Scientist: The target is FemA, an aminoacyltransferase from Bacillales.

Target sequence: MLKLAYIDLENLLEKQKEKTVSLYQALKEAEQKLQENPNSKKSKTKHQQVKQQLEKQEKKLAETEQLIETDGTILDLAAALYIYNEHEMYYLSSGSNPKYNAYMGAYRLQWEMIKFAKEHHIDRYNFYGITGDFSDGAEDAGV

Starting binder sequence: GLTEEEAIKKMDEFFDNLDYDPEEAQRLFKEAEDAFKESARGSSSRKILSLLAESIYEEYKDYKNNQ

Predicted starting complex, target first:
């Protein structure tokens, strides 16, 4: 069974824009509180925290927009091969695109497949990691 | 504490928030991790879920610390 993890950057961008609007509103509130009490350390600290959060968020938004322009709206993150029977599911092999490692595609696949095994009453899920120097069982190797 | 099903849902929400709301993602992960660790004693599947969740979070922390 071959599985693919992908991300829809237009959906991500929409969520990033919503967060940016929320942070902008929080900045306006922090600015108002600072105007009401300009010497408050609490108000100064909150204002700076929200301002930094907004700046980081705007950078994330711009990076996503750039990525859409260069790579498209749908990014393939990782692919993995699984085999299973009634009792056990094996994670045999996978590949991920290093360019997109920040989206954690391989881990998203593993999470979905563990949920699949649980829903299908498969008793065991095995990670597979074997070096040329070991012939350990596949069940515990490589974690 | 959370049930296993509630903890699984928190992990789904962690992945949903990861790239646009990292503070919420961290909060969601911590709740799920605590629930899985609390229940891991009595179930092989819950132990596997806890180990995978811990591996995911360590990778996420490494990513966040390198930004």
């Amino acid at each position: 069974m071959l599985k693919l993890a992908y991300i829809d950057l237009e959906n991500l961008l929409e969520k990033q824009k919503e967060k940016t609007v929320s942070l902008y509103q929080a900045l306006k509130e922090a600015e108002q509180k600072l105007q009401e009490n300009p010497n408050s350390k609490k108000s100064k600290t909150k204002h700076q925290q929200v301002k930094q959060q907004l700046e980081k968020q705007e950078k994330k938004l711009a990076e996503t927009e750039q990525l859409i322009e260069t790579d498209g709206t749908i990014l393939d993150l990782a692919a993995a091969l699984y085999i299973y029977n009634e009792h056990e599911m094996y994670y045999l092999s996978s590949g991920s695109n290093p360019k997109y490692n920040a989206y954690m595609g391989a881990y998203r696949l593993q999470w979905e497949m563990i949920k699949f095994a649980k829903e299908h009453h498969i008793d065991r899920y095995n990670f597979y990691g074997i070096t040329g120097d070991f012939s350990d069982g596949a069940e515990d190797a490589g974690v | 504490g959370l049930t296993e099903e509630e903890a699984i849902k928190k992990m789904d929400e962690f992945f949903d928030n990861l790239d646009y709301d990292p503070e919420e993602a961290q909060r969601l992960f911590k709740e799920a991790e605590d629930a899985f660790k609390e229940s891991a004693r009595g179930s092989s599947s819950r132990k596997i879920l806890s180990l995978l969740a811990e591996s995911i979070y360590e990778e996420y922390k490494d990513y966040k610390n390198n930004q």

Colleague: Every complex here is a computed model, so all binding outcomes are predictions, not measurements.

Scientist: The first trial changes the binder by N17→S/G42→N/I48→M/I56→F. How does it fare?

Colleague: It is a predicted gain and becomes the incumbent. In the binder's third helix, I48 only grazed the target's I114, whereas the longer, flexible methionine reaches its Y125, T131 and G132. F56 keeps the target's Y107 and trades M104 for W111. Positions 17 and 42 make no steady contact before or after, so better packing by the third helix is the likely cause, though no substitution is isolated.

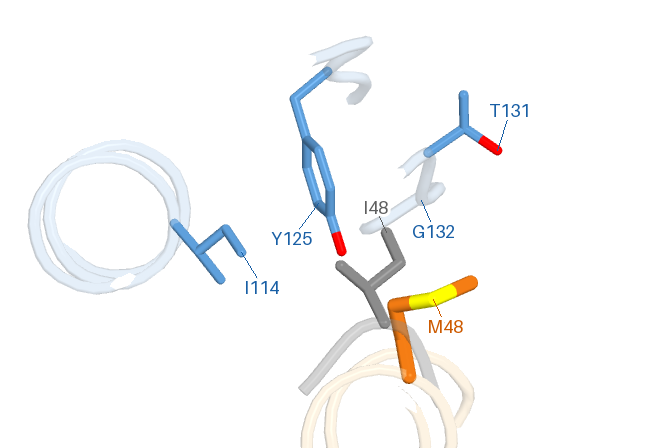
I48→M near the target's I114, Y125, T131 and G132, with the old side chain gray, the new one orange and target residues blue. Only one of the repeated predictions is pictured each time, with dashes for its possible hydrogen bonds; some don't hold up in repeat predictions, and the text doesn't count them.

Scientist: What about D19→H/E23→D/L49→H/F56→Y?

Colleague: A large predicted loss, with no reliable placement of the binder. Its loop residue D19 formed a salt bridge with the target's R108, which a mostly neutral histidine cannot replace. Binder E23 hydrogen-bonded to the target's Q53, and L49 and F56 lay against its W111. Adding polar groups beside that ring may be costly too.

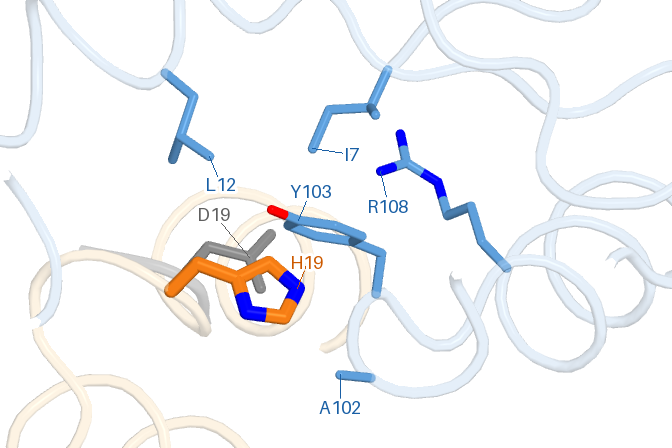
D19→H with the target's I7, L12, A102, Y103 and R108.

Scientist: And F15→L/D19→V/E23→R/F56→T?

Colleague: It is far inferior by the score, and the model finds no convincing complex. The binder's F15, in the first helix, nestled against the target's Y107, R108 and W111, and F56 shared Y107 and W111. Both rings go, along with the acids at 19 and 23, so packing and polar contacts could both suffer.

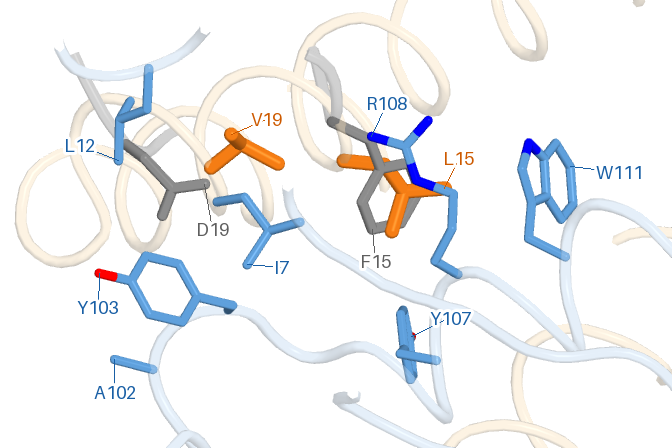
D19→V and F15→L amid the target's L12, Y103, Y107, R108 and W111.

Scientist: How does I8→G/L18→I/M48→V/E59→Q do?

Colleague: The predicted loss is large, and the binding position becomes uncertain. Glycine removes the side chain that binder I8 laid on the target's W111 and K115, and tends to loosen helices. Valine probably lacks M48's reach toward the target's Y125. Binder E59 also loses the charge in its hydrogen bond to the target's Y107, while L18 had little contact to lose.

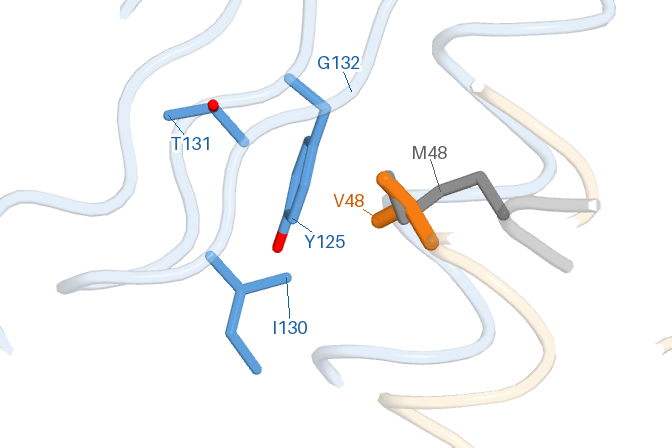
M48→V beside the target's Y125, I130, T131 and G132.

Scientist: What happens with S45→A/E59→D?

Colleague: This brings a large predicted gain and a new incumbent. Both positions are in the third helix. S45 touched the target's F134, but the binder shifts and A45 rests on the target's K118. The shorter D59 keeps the hydrogen bond to the target's Y107. Elsewhere, binder D16 and D19 gain salt bridges to the target's R108 and K60, respectively. Alanine suits a helix and the hydrocarbon part of lysine, but the benefit may come from the overall reseating.

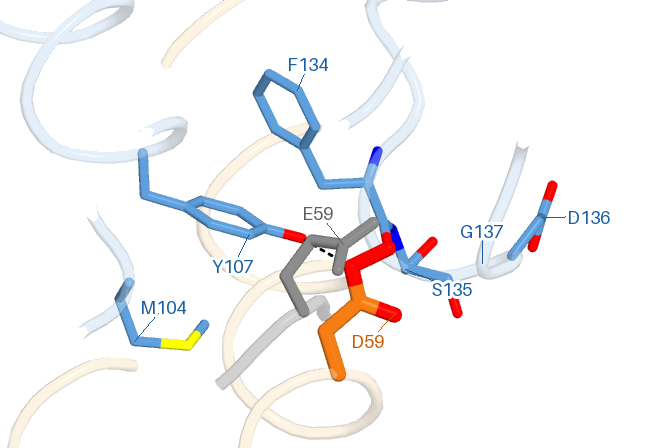
E59→D with the target's M104, Y107 and F134 through G137, the old binder laid onto the new pose.

Scientist: What does L18→G/S44→A give?

Colleague: It is superior by the score and takes over as incumbent. Binder S44 hydrogen-bonded to the backbone of the target's D123 and touched R124. After another shift, A44 fits against the target's I122, D123 and R124, with a backbone-to-backbone hydrogen bond to D123. A small side chain plausibly allows that close approach. In the loop, G18 gives up L18's packing on the target's I7 and Y103, which apparently is dispensable.

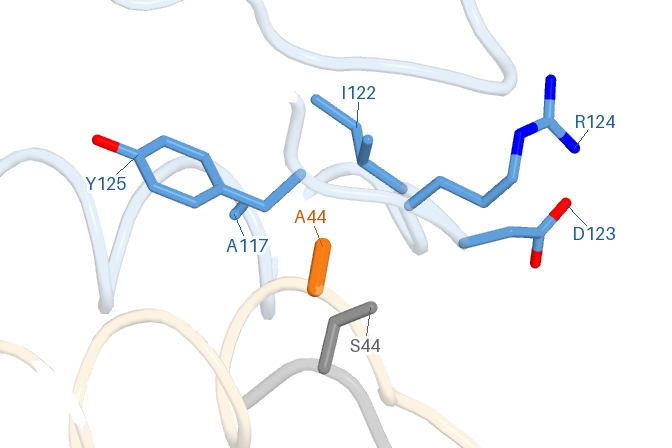
S44→A against the target's A117, I122, D123, R124 and Y125.

Scientist: Next is M11→Q/M48→Q.

Colleague: That is far inferior by the score. Binder Q11 still touches the target's W111, as M11 did. M48, however, now lies among the target's M89, M113, I114 and Y125, and Q48 leaves them for F127. The binder moves, and its A44 loses the backbone bond to the target's D123. Glutamine is about methionine's length, so I infer that its polar amide suits this hydrophobic pocket poorly.

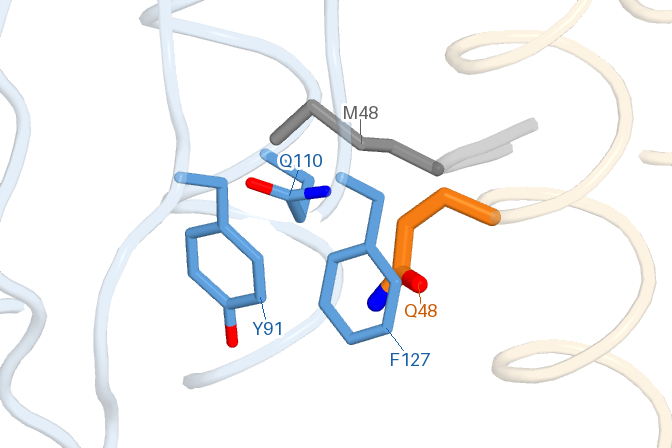
M48→Q near the target's Y91, Q110 and F127, the old binder laid onto the new pose.

Scientist: And E4→D/F15→G/D16→S/F36→Y?

Colleague: A large predicted loss, without a trustworthy pose. Glycine strips away F15's ring, and serine cannot keep D16's salt bridge, both of which engaged the target's R108. Binder E4, which paired with the target's K118, gets shorter, and F36, a second-helix residue against the target's W111 and K118, acquires a hydroxyl. Any of these could contribute.

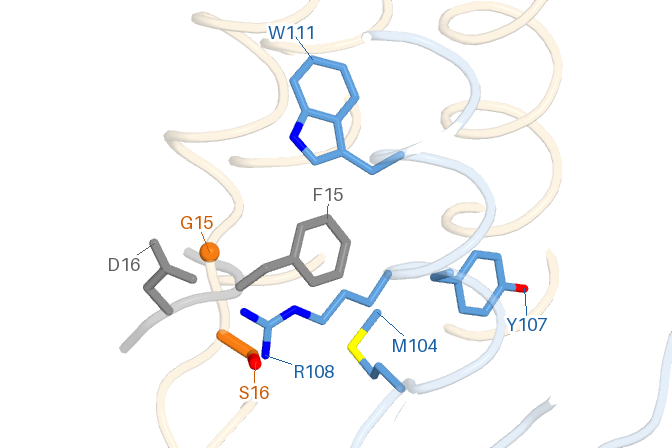
F15→G and D16→S with the target's M104, Y107, R108 and W111, the variant laid onto the earlier design's pose.

Scientist: Where does I8→V/F14→M/A25→G/F56→I land?

Colleague: Far below the incumbent by the score, with no dependable docking. The binder's F14, A25 and F56 all surrounded the target's M104, and trimming them together may leave it poorly covered. I8, against the target's W111 and K118, shrinks too. The starting design had a defined pose with I56, so that substitution alone may not explain the result.

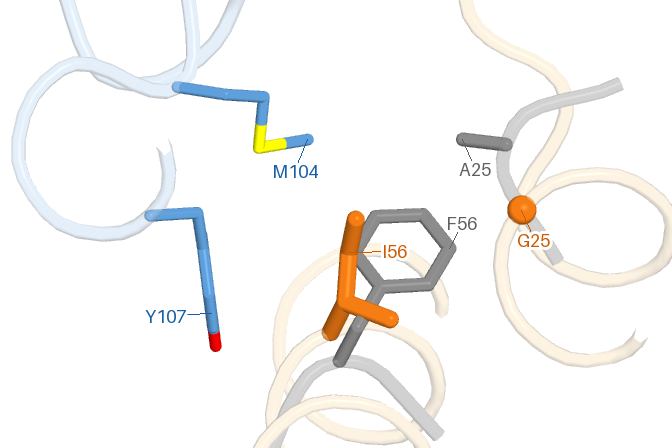
F56→I and A25→G around the target's M104 and Y107.

Scientist: What about F15→L/M48→F?

Colleague: The model predicts a large loss and cannot place the binder with confidence. Both residues stay hydrophobic, which suggests that shape matters. Leucine lacks F15's flat face for the target's Y107, R108 and W111, while a rigid ring at 48 may not fit where methionine bends between the target's M89 and Y125. Either could be responsible.

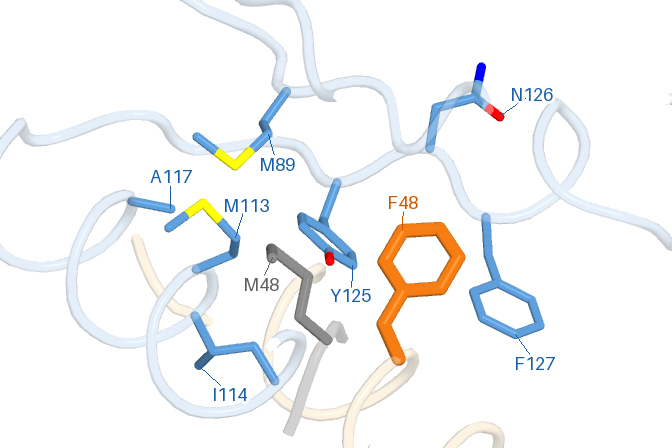
M48→F among the target's M89, M113, I114, A117, Y125 and F127.

Scientist: How about M11→F/D12→M/F15→L/A44→D?

Colleague: It too is far inferior by the score, with no settled complex. Binder D12 sat near the target's like-charged E112, but hydrogen-bonded to its W111 and paired with its K115. Methionine removes those bonds along with the repulsion. D44 puts an acid beside the target's D123, F11 may crowd the target's W111, and the ring at 15 is again missing.

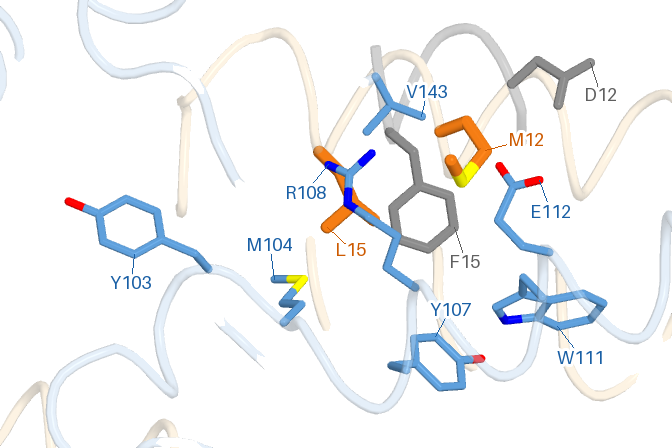
F15→L and D12→M near the target's M104, Y107, R108, W111 and E112.

Scientist: And M11→F/A25→V/N42→Y/L51→Q?

Colleague: Here the predicted loss is large, and no clear pose emerges. In the incumbent, loop residue N42 hydrogen-bonds to the backbone of the target's K118, an arrangement that bulky tyrosine may disrupt. Binder positions 11 and 25 also grow, beside the target's W111 and M104, and glutamine replaces the nonpolar L51 on its Y125. Crowding and added polarity are both plausible causes.

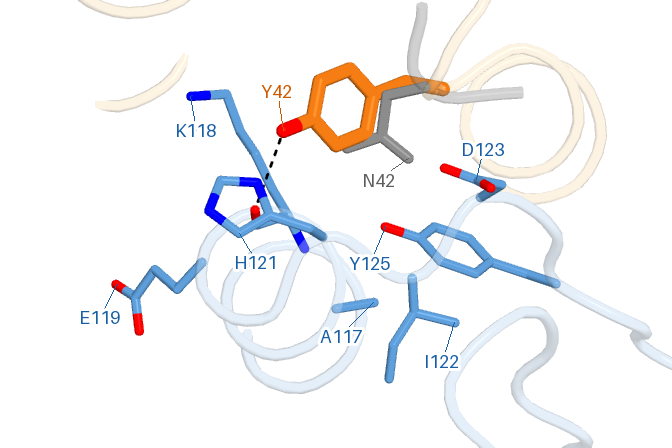
N42→Y beside the target's A117, K118, E119, I122 and D123.

Scientist: What comes of F14→Y/D19→E/A45→S/L52→M?

Colleague: It is inferior by the score. Binder Y14 keeps the target's M104, and S45 keeps K118 while adding I114. But E19 pairs only with the target's K60, where D19 also reached K19, and M52 retains the target's Y107, Q110 and I114 while losing L52's contact with W111. The salt bridge from binder D16 to the target's R108 also goes. These small losses probably add up.

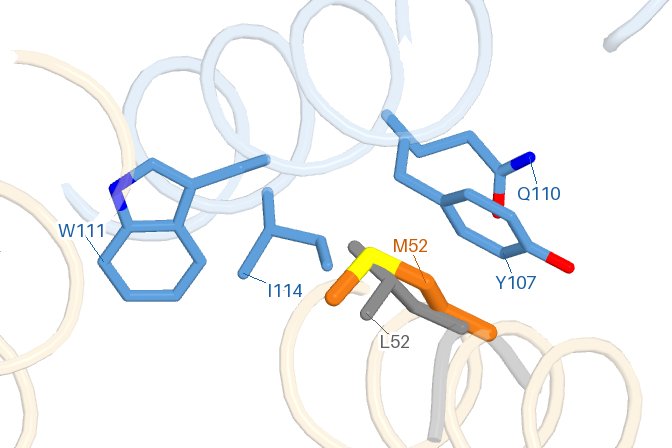
L52→M with the target's Y107, Q110, W111 and I114.

Scientist: Then F14→L/F15→Y/F36→R/F56→L?

Colleague: A large predicted loss, leaving the pose unresolved. Leucines replace the binder's rings at 14 and 56 against the target's M104, and arginine puts positive charge where F36 met the target's K118. Y15 stays aromatic, but its hydroxyl may not fit near the target's Y107, R108 and W111. Their separate effects are unknown.

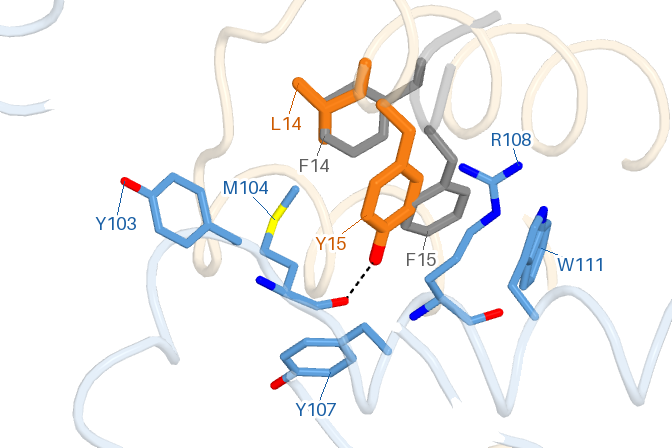
F15→Y and F14→L with the target's Y103, M104, Y107, R108 and W111.

Scientist: How does M11→L/A25→R compare?

Colleague: It comes out as a predicted loss. Binder L11 preserves the contact with the target's W111, but R25 only brushes the M104 on which A25 rested. Binder F29 and F36 also lose their packing on the target's M104 and W111, respectively. A long, charged side chain may keep the second helix from sitting close, although leucine could share the blame.

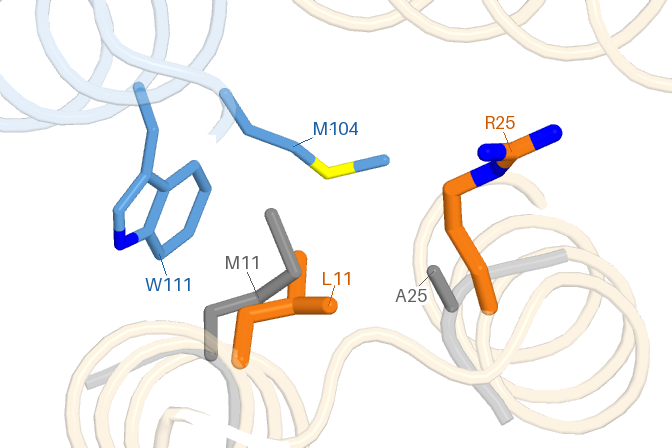
M11→L and A25→R beside the target's M104 and W111.

Scientist: What about D16→S/N42→M/K47→R/F56→M?

Colleague: By the score it is far inferior, and its placement is unreliable. The substitutions remove D16's charge opposite the target's R108, N42's amide beside its K118, and F56's ring against its M104 and Y107. Binder K47 scarcely reached the target's Y125, so that conservative swap seems the least likely cause.

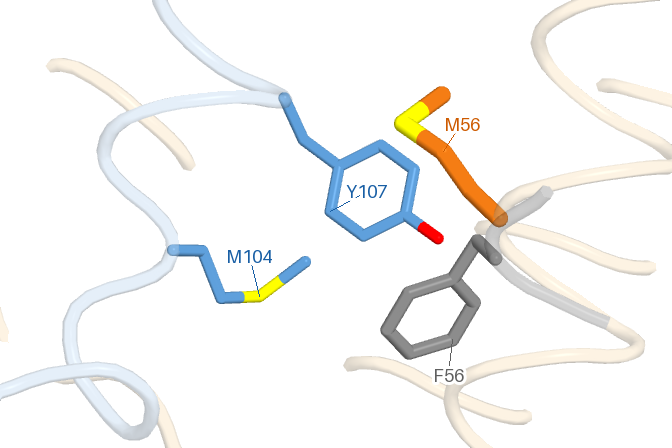
F56→M against the target's M104 and Y107.

Scientist: And M11→Y/D16→Q?

Colleague: The outcome is a large predicted loss. Binder Y11 still meets the target's W111, and Q16 keeps a backbone hydrogen bond with its K15, but the salt bridge to its R108 disappears. Along the same helix, I8 and D12 lose packing on the target's K118 and K115, and F15 loses a backbone bond with R108. The missing charge, the added bulk or both may unseat that helix.

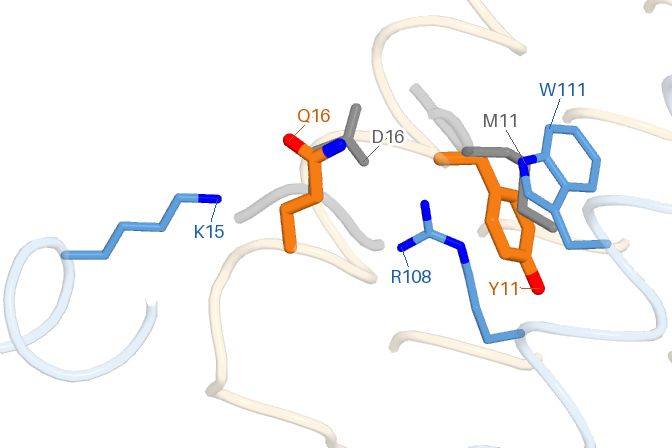
D16→Q and M11→Y with the target's K15, R108 and W111.

Scientist: What does F14→Y/F36→N do?

Colleague: It is far inferior by the score, with no credible pose. Y14 kept its contact with the target's M104 in an earlier trial, so suspicion falls mainly on N36. A small polar amide probably cannot replace F36's broad surface against the target's W111 and K118.

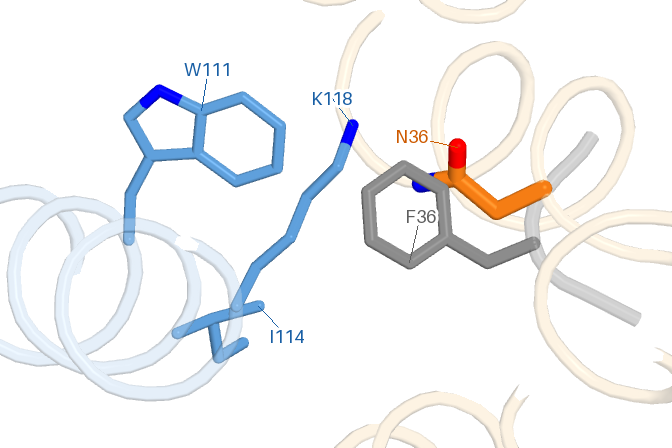
F36→N near the target's W111, I114 and K118.

Scientist: Which design is best overall?

Colleague: The incumbent carrying N17→S/L18→G/G42→N/S44→A/S45→A/I48→M/I56→F/E59→D. It is a large predicted gain over the start, with a confidently modeled interface.

Final binder sequence: GLTEEEAIKKMDEFFDSGDYDPEEAQRLFKEAEDAFKESARNSAARKMLSLLAESFYEDYKDYKNNQ

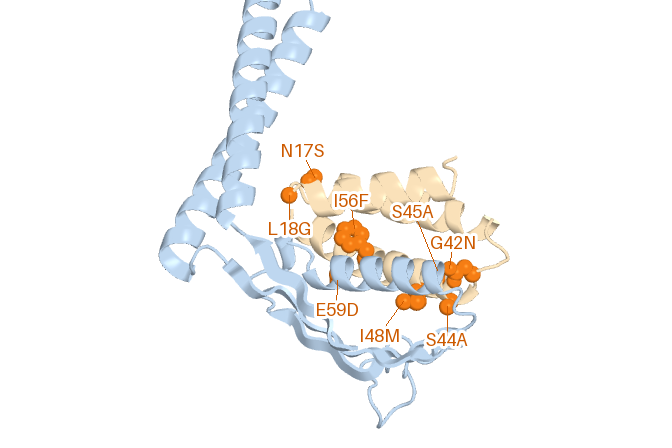
The whole final complex, with the target pale blue, the binder pale orange and side chains that differ from the start as orange spheres.

Scientist: So what does this target want from a binder?

Colleague: The predictions favor close nonpolar packing around the target's M104, Y107, W111 and I114. The binder supplies it with phenylalanines at 14, 15, 36 and 56, supported by I8, M11 and L52. Flexible M48 suits the pocket between the target's M89, M113, I114 and Y125. Small alanines suit binder positions 25, 44 and 45, where the proteins approach closely.

Around that core, the models favor acids facing the target's basic residues: binder E4 with K118, D12 with K115, D16 with R108, and D19 with K19 and K60. Binder N42 and D59 add hydrogen bonds to the target's K118 backbone and Y107.

They disfavor removing the core rings, putting polar or rigid groups at 48, adding bulk at 11 or 25, and neutralizing D16. Since substitutions always came in groups, the preference at any single position remains an inference.